User: The target is Sigma 54 modulation protein/ribosomal protein S30EA from Chlorobiales.

Target sequence: MHTPHLAESAMKVQFTLRHAANNAAVEAYARAAVVEFNKYFDGVTDCHIVLDHQKNDRVLNKLAEITAHVHNHTFVSKEAAETYEKAIDACVANICKQLQKHKEKIRHL

Starting nanobody, numbered sequentially: QVQLQESGGGLVQPGGSLTLSCAASGYTDSIILVGWFRQAPGKENEGVAAITFSTNETTYADSVKGRFTISRDNAKDTVYLRMNSLKPEDTAIYYCASVEQKPSGIGGWDYWGQGTQVTVSS

Co-folded model of the target and the binder:
């Protein structure tokens, strides 16, 4: 079994900002956070990160939605938090759980 | 624990240049990301540039693209922000901050420097 740190992971990351200002620190944070997907599954080809703001919760008003694409499968998480960094981490944690389940499913086929 | 120390701030004329340094010490092997932030009086903290340690990928705020360059010296655990073509609106306290490798769901910038003042005035 190959080690998970082979340098073949050229996962493409795309950002969409809705009702959110450009923020280099948040973008860099998100790019670093999604690298975590590679620990669970080598086949993530791209992900799309949407950052948004909601009016209906003054405290949890930062939204992140992350969509990760694997061959023939798509994994999505949408989270709200006090900061974009927290929302991103929650999305990443959720998608990592989904990837781990997907990996286990493939192993039993 | 990581300690971050900024240096290199000062007073400069419009169009001038400064290079800021962020020296990291302590348990620096766990750092995955360093960013530069700035806060002007009466404004929220703005992330202006960041560098990812594993890939050396860089990001910049639109307001500084083409003028600011973030770079890193692995041997000294130091991150630099070279600032060219400075404008009065770049006046702020500049902070570096780091993200550590951590369990999922915790979120945030873990360590912050004390800040260095950059003043651009005619």
């Amino acid at each position: 079994m190959h080690t998970p740190h082979l340098a073949e992971s050229a996962m493409k990351v795309q950002f969409t900002l809705r009702h959110a200002a450009n923020n280099a620190a948040v973008e860099a944070y998100a790019r670093a956070a999604v690298v975590e997907f590679n620990k669970y599954f080598d086949g993530v080809t791209d992900c799309h990160i949407v950052l948004d703001h909601q009016k209906n919760d003054r405290v949890l008003n930062k939204l992140a939605e992350i969509t990760a694409h694997v061959h023939n499968h798509t994994f999505v998480s949408k989270e709200a938090a006090e900061t974009y960094e927290k929302a991103i981490d929650a999305c990443v944690a959720n998608i990592c759980k989904q990837l781990q389940k997907h990996k286990e499913k493939i192993r039993h086929l | 624990q990581v300690q971050l120390q900024e240096s290199g701030g000062g007073l400069v004329q419009p169009g001038g240049s400064l290079t800021l340094s962020c020296a990291a010490s302590g348990y620096t092997d766990s750092i995955i990301l360093v960013g530069w932030f700035r806060q002007a009086p009466g404004k929220e903290n703005e992330g202006v540039a960041a560098i990812t340690f594993s890939t050396n990928e860089t990001t910049y705020a639109d307001s500084v693209k083409g003028r600011f360059t973030i770079s890193r010296d692995n041997a000294k655990d130091t991150v630099y922000l070279r600032m060219n073509s400075l404008k009065p609106e770049d006046t702020a306290i500049y902070y570096c901050a780091s993200v550590e490798q951590k369990p999922s769901g915790i979120g945030g910038w873990d360590y912050w420097g004390q800040g260095t003042q950059v003043t651009v005035s005619s």

Expert: All structures and effects on binding here are computed, not measured.

User: The first trial is V99S+K102E in the binder's CDR3. V99 packs against target Y29, while K102 grazes target Y29 and D89. What happens?

Expert: The pair is predicted to impair binding, so the starting design remains the template, the best so far. No reliable pose emerges. Serine may give up nonpolar contact with Y29, or glutamate may repel D89.

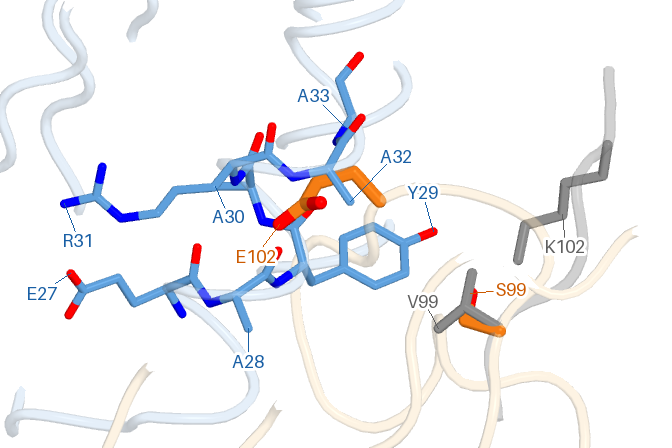
V99S+K102E laid onto the earlier pose near target Y29 and A32, with old side chains gray, new ones orange and target residues blue. The close-ups each come from a single predicted structure, whose polar contacts are dashed; some don't hold up in repeat predictions, and the text doesn't count them.

User: What about S104G, in CDR3? The serine rests against target A93.

Expert: This is predicted to improve binding greatly and becomes the template. G104 only brushes target E36, but binder I106 now packs against target Y29 and A32, and binder P103 gains a backbone hydrogen bond to target K39. Binder G107 loses its bond to target D89, and binder T59 its packing on target A28. Glycine's flexibility probably lets the loop settle differently.

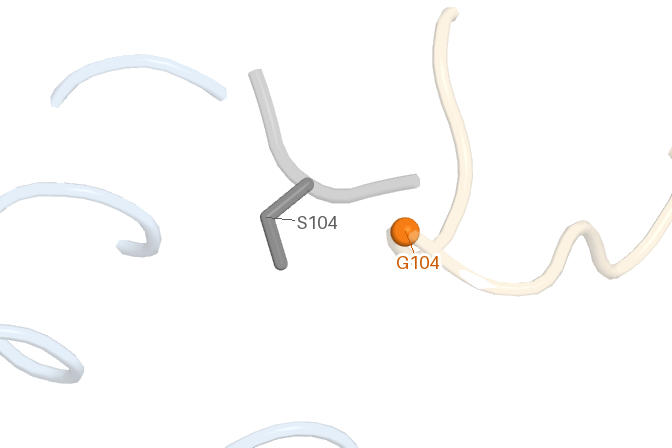
S104G, with the old binder laid onto the new pose and no target residue close enough to draw.

User: Next is V34M+E100V, in CDR1 and CDR3. Neither original residue touches the target steadily.

Expert: Together they are predicted to impair binding, and the template stays. The replacements make no steady contact either, but binder P103 loses its bond to target K39, suggesting an indirect effect on the loop.

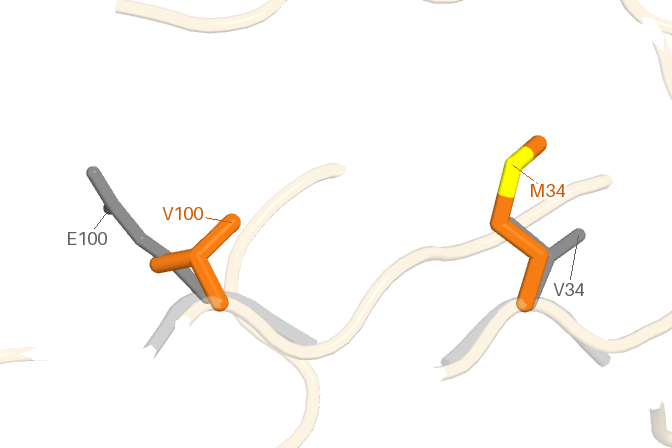
V34M+E100V, with no target residue near enough to show.

User: And V99F+I106N? Both CDR3 residues lie against target Y29, and I106 also covers target A32 and A33.

Expert: They are predicted to impair binding severely, leaving no trustworthy pose. Polar asparagine may suit that nonpolar helix face poorly, and phenylalanine may crowd Y29. Neither is kept.

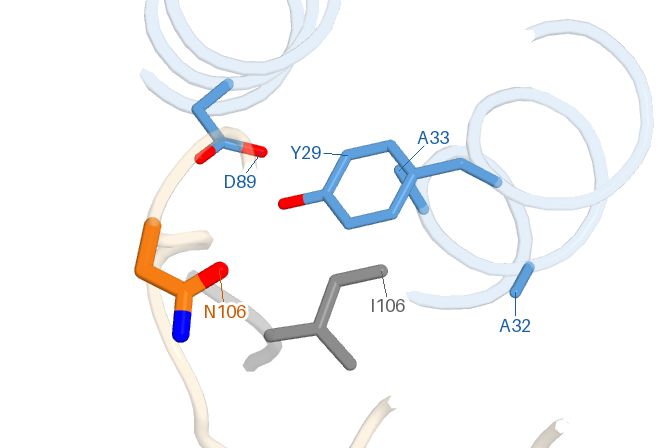
I106N laid onto the earlier pose beside target Y29, A32, A33 and D89.

User: I32P changes a CDR1 residue that just grazes target A32. How does it fare?

Expert: It is predicted to impair binding sharply and is dropped. No dependable pose forms. With so little contact to lose, proline's constraint on the CDR1 backbone is a plausible cause.

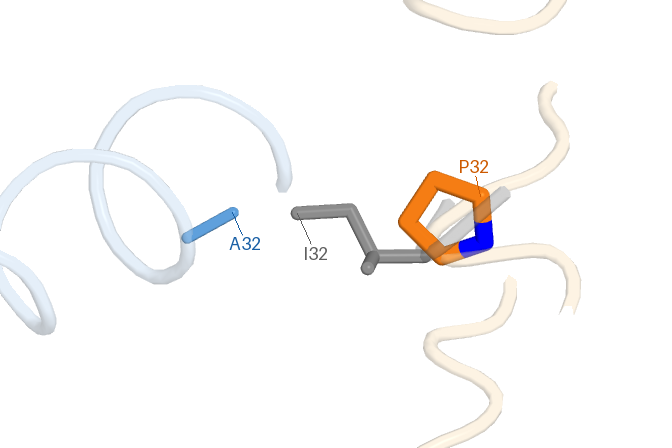
I32P laid onto the earlier pose next to target A32.

User: What does S54D+Q101Y do? These CDR2 and CDR3 residues have no steady target contacts.

Expert: Predicted binding is essentially unchanged, so the template stands. D54 packs against target H5 and L6 and bonds to L6's backbone, while Y101 meets target P4 and hydrogen-bonds to target K39. However, binder T59 and P103 lose their bonds to target A24 and K39, perhaps cancelling the gains.

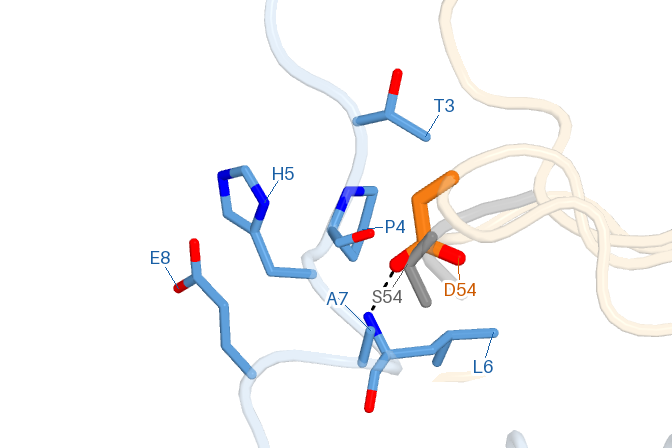
S54D beside target H5, L6 and A7.

User: Now I106F+W109Y, both in CDR3. I106 covers target Y29, A32 and A33. W109 packs against target A25, Y29 and E85 and hydrogen-bonds to E85.

Expert: This combination is predicted to impair binding heavily and is discarded. The pose shifts, neither new ring holds a steady contact, and binder L33, T59 and D62 lose contacts too. Being aromatic is apparently not enough at one or both positions.

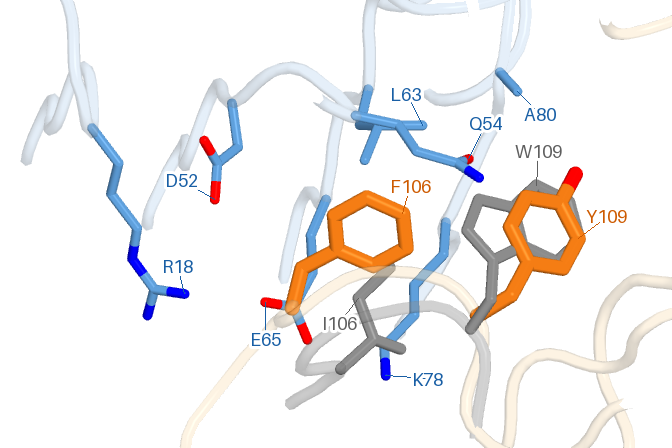
I106F+W109Y, with the old binder laid onto the new pose near target D52, L63 and K78.

User: How about S54T+W109F? S54 has no steady partner, whereas W109 sits against target A25, Y29 and E85.

Expert: The pair is predicted to impair binding greatly and is not kept. No credible pose is found. Phenylalanine is smaller and lacks the ring NH that can bond to E85, a likely cost, though S54T may contribute.

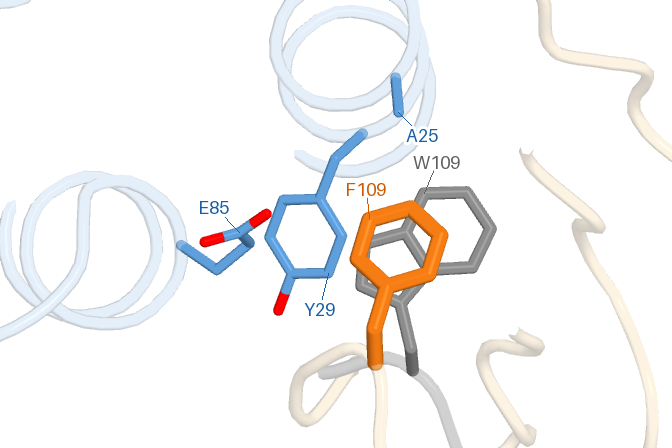
W109F with target A25, Y29 and E85.

User: And W109E alone, replacing that same tryptophan?

Expert: By itself it is predicted to impair binding drastically, with no reliable pose, so W109 stays. Glutamate removes the broad ring and would bring a negative charge near target E85. The tryptophan looks like an anchor.

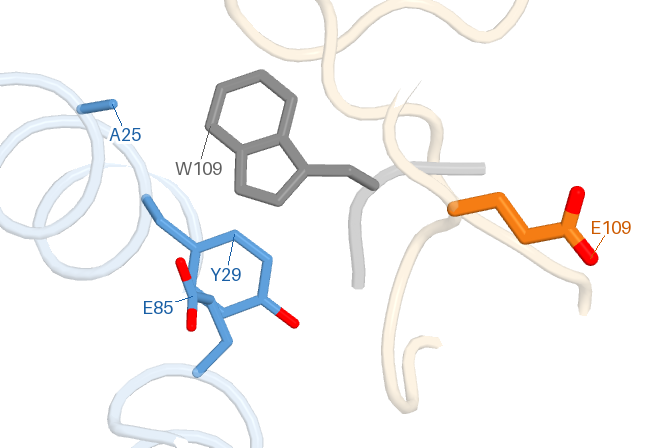
W109E with target A25, Y29 and E85.

User: What of I32L+G105V? Binder I32 brushes target A32, and G105 in CDR3 brushes target E36 and K39.

Expert: These are predicted to impair binding strongly and are set aside. The pose becomes uncertain. Such light contacts explain little, though valine may restrict a turn that needs glycine.

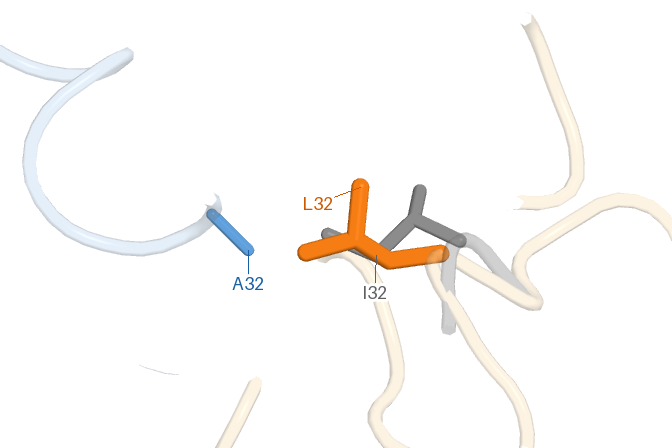
I32L laid onto the earlier pose by target A32.

User: Then S54N+W109N, changing the unpaired CDR2 serine and the tryptophan against target A25, Y29 and E85?

Expert: The pair is predicted to impair binding severely, and the template holds. No convincing pose appears. Asparagine can donate a hydrogen bond but probably cannot replace tryptophan's packing surface.

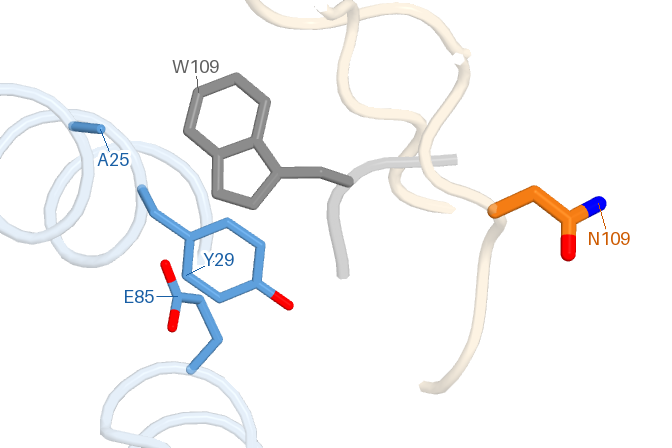
W109N laid onto the earlier pose among target A25, Y29 and E85.

User: G108W alters a CDR3 glycine whose backbone hydrogen-bonds to target Y29. What follows?

Expert: It is predicted to impair binding greatly, so glycine stays. The binder adopts a different pose, with W108 against target D52, L63 and K78 and bonded to D52. The original site probably cannot accommodate the bulk.

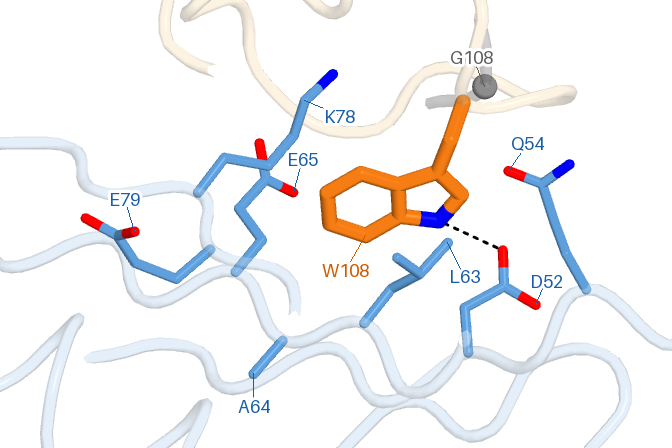
G108W, with the old binder laid onto the new pose near target D52, L63 and K78.

User: What about I106L+G107S in CDR3? I106 packs against target Y29, A32 and A33, and G107 lightly touches target Y29 and D89.

Expert: The pair is predicted to improve binding and joins S104G in the template. Both residues keep the same partners, so the contacts don't explain the gain. Leucine might fit the helix better, or serine might steady the loop.

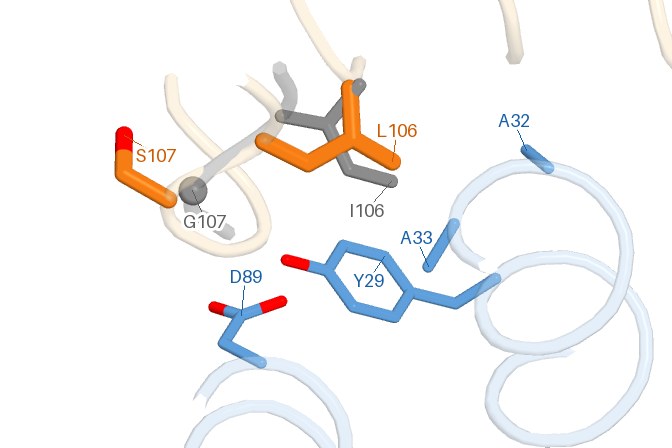
I106L+G107S against target Y29, A32, A33 and D89.

User: Next is I32V+Q101K. Binder I32 grazes target A32, and Q101 grazes target E36.

Expert: Predicted binding stays about the same, and neither is adopted. V32 has no steady contact, and K101 still only skims E36 despite their opposite charges. Both side chains seem peripheral.

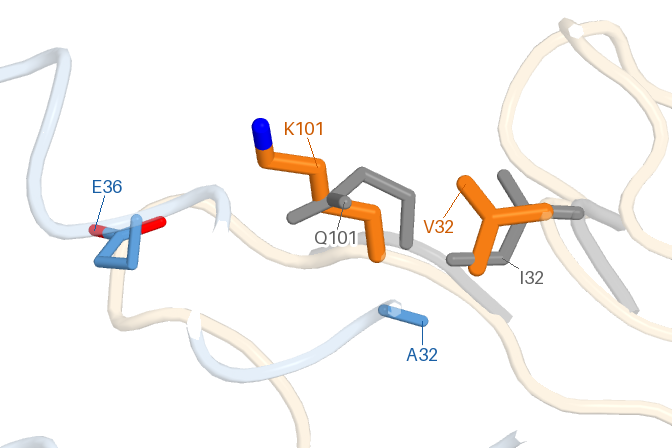
I32V+Q101K near target A32 and E36.

User: And S54Y? In this template, the CDR2 serine just touches target L6.

Expert: Tyrosine is predicted to impair binding, so serine stays. Y54 packs against target H5 and A7, and the contacts don't explain the decline. As with S54D+Q101Y, touching the target's N-terminal segment brings no net benefit.

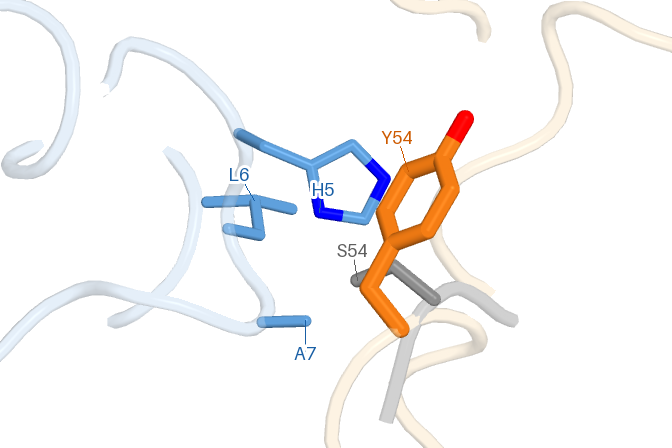
S54Y beside target H5, L6 and A7.

User: How does T59I+G108L fare? T59 in CDR2 packs against target A24 and bonds to its backbone, while G108's backbone bonds to target Y29.

Expert: Together they are predicted to impair binding sharply and are dropped. I59 packs against target A24, E27 and A28, and L108 against target Y29, E85 and K86. Both hydrogen bonds vanish, as does binder L33's packing on target Y29. The added bulk apparently cannot compensate.

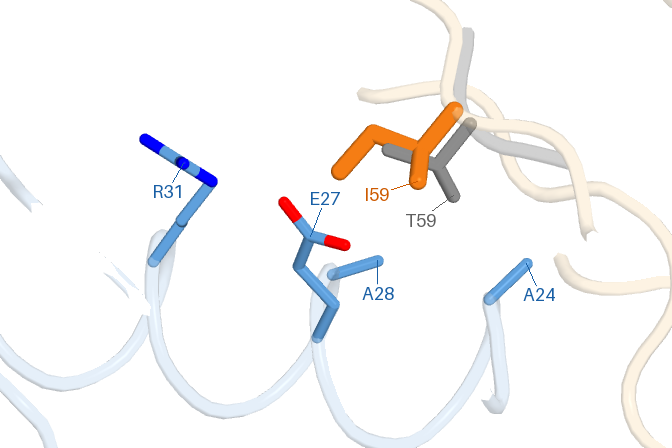
T59I near target A24, E27, A28 and R31.

User: What about A50S+G105N? A50 in CDR2 brushes target A24, A25 and A28, and G105 brushes target E36.

Expert: This is predicted to impair binding greatly, with no dependable pose, and is not kept. A hydroxyl may suit the alanine patch poorly, or the loop may need G105. The trial cannot separate the two.

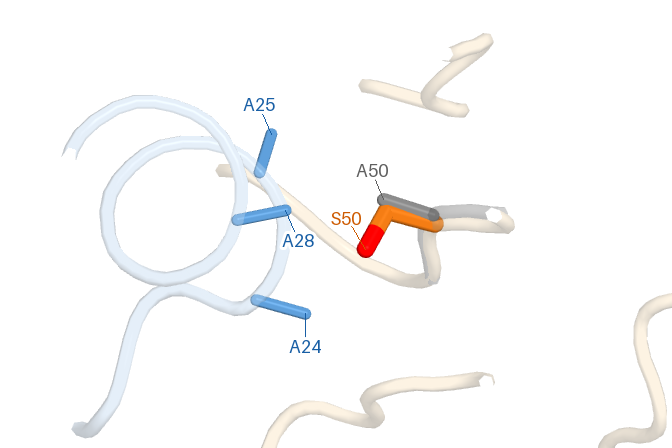
A50S facing target A24, A25 and A28.

User: Which design is best overall, and what does this target want?

Expert: The best carries S104G+I106L+G107S. It is predicted to bind far better than the start, with a moderately confident interface.

Final sequence: QVQLQESGGGLVQPGGSLTLSCAASGYTDSIILVGWFRQAPGKENEGVAAITFSTNETTYADSVKGRFTISRDNAKDTVYLRMNSLKPEDTAIYYCASVEQKPGGLSGWDYWGQGTQVTVSS

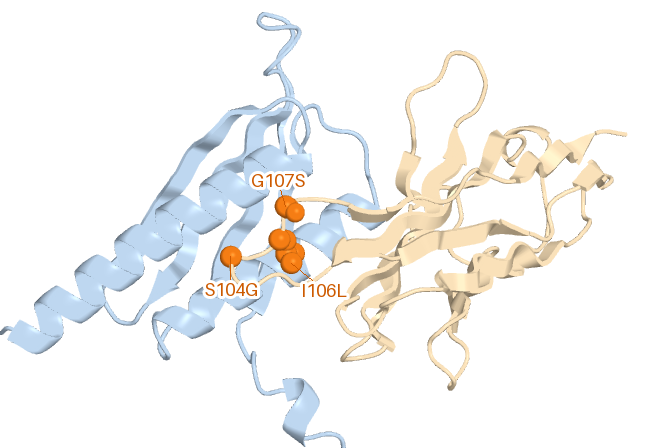
The final complex, with the target pale blue, the binder pale orange and side chains differing from the start as orange spheres.

The predictions favor nonpolar packing on the target helix spanning A24 to A33. Target Y29 is central, contacted by binder L33, V99, L106 and W109, while binder F37 covers target A25. They favor tryptophan at binder 109, which also bonds to target E85, and an aliphatic residue at 106, best seen as leucine alongside S107.

Hydrogen bonds complete the modelled interface: binder T59 and the G47 backbone to target A24, the D62 backbone to target N22, and the G108 backbone to target Y29. Glycine is favored at binder 104 and 108, and possibly 105, which changes only in paired mutations.

The predictions argue against replacing W109, adding bulk at binder 108, or placing proline at 32 or tyrosine at 54. Less certainly, they disfavor polar residues at 99 and 106. Extra contacts with the target's N-terminus bring no predicted gain.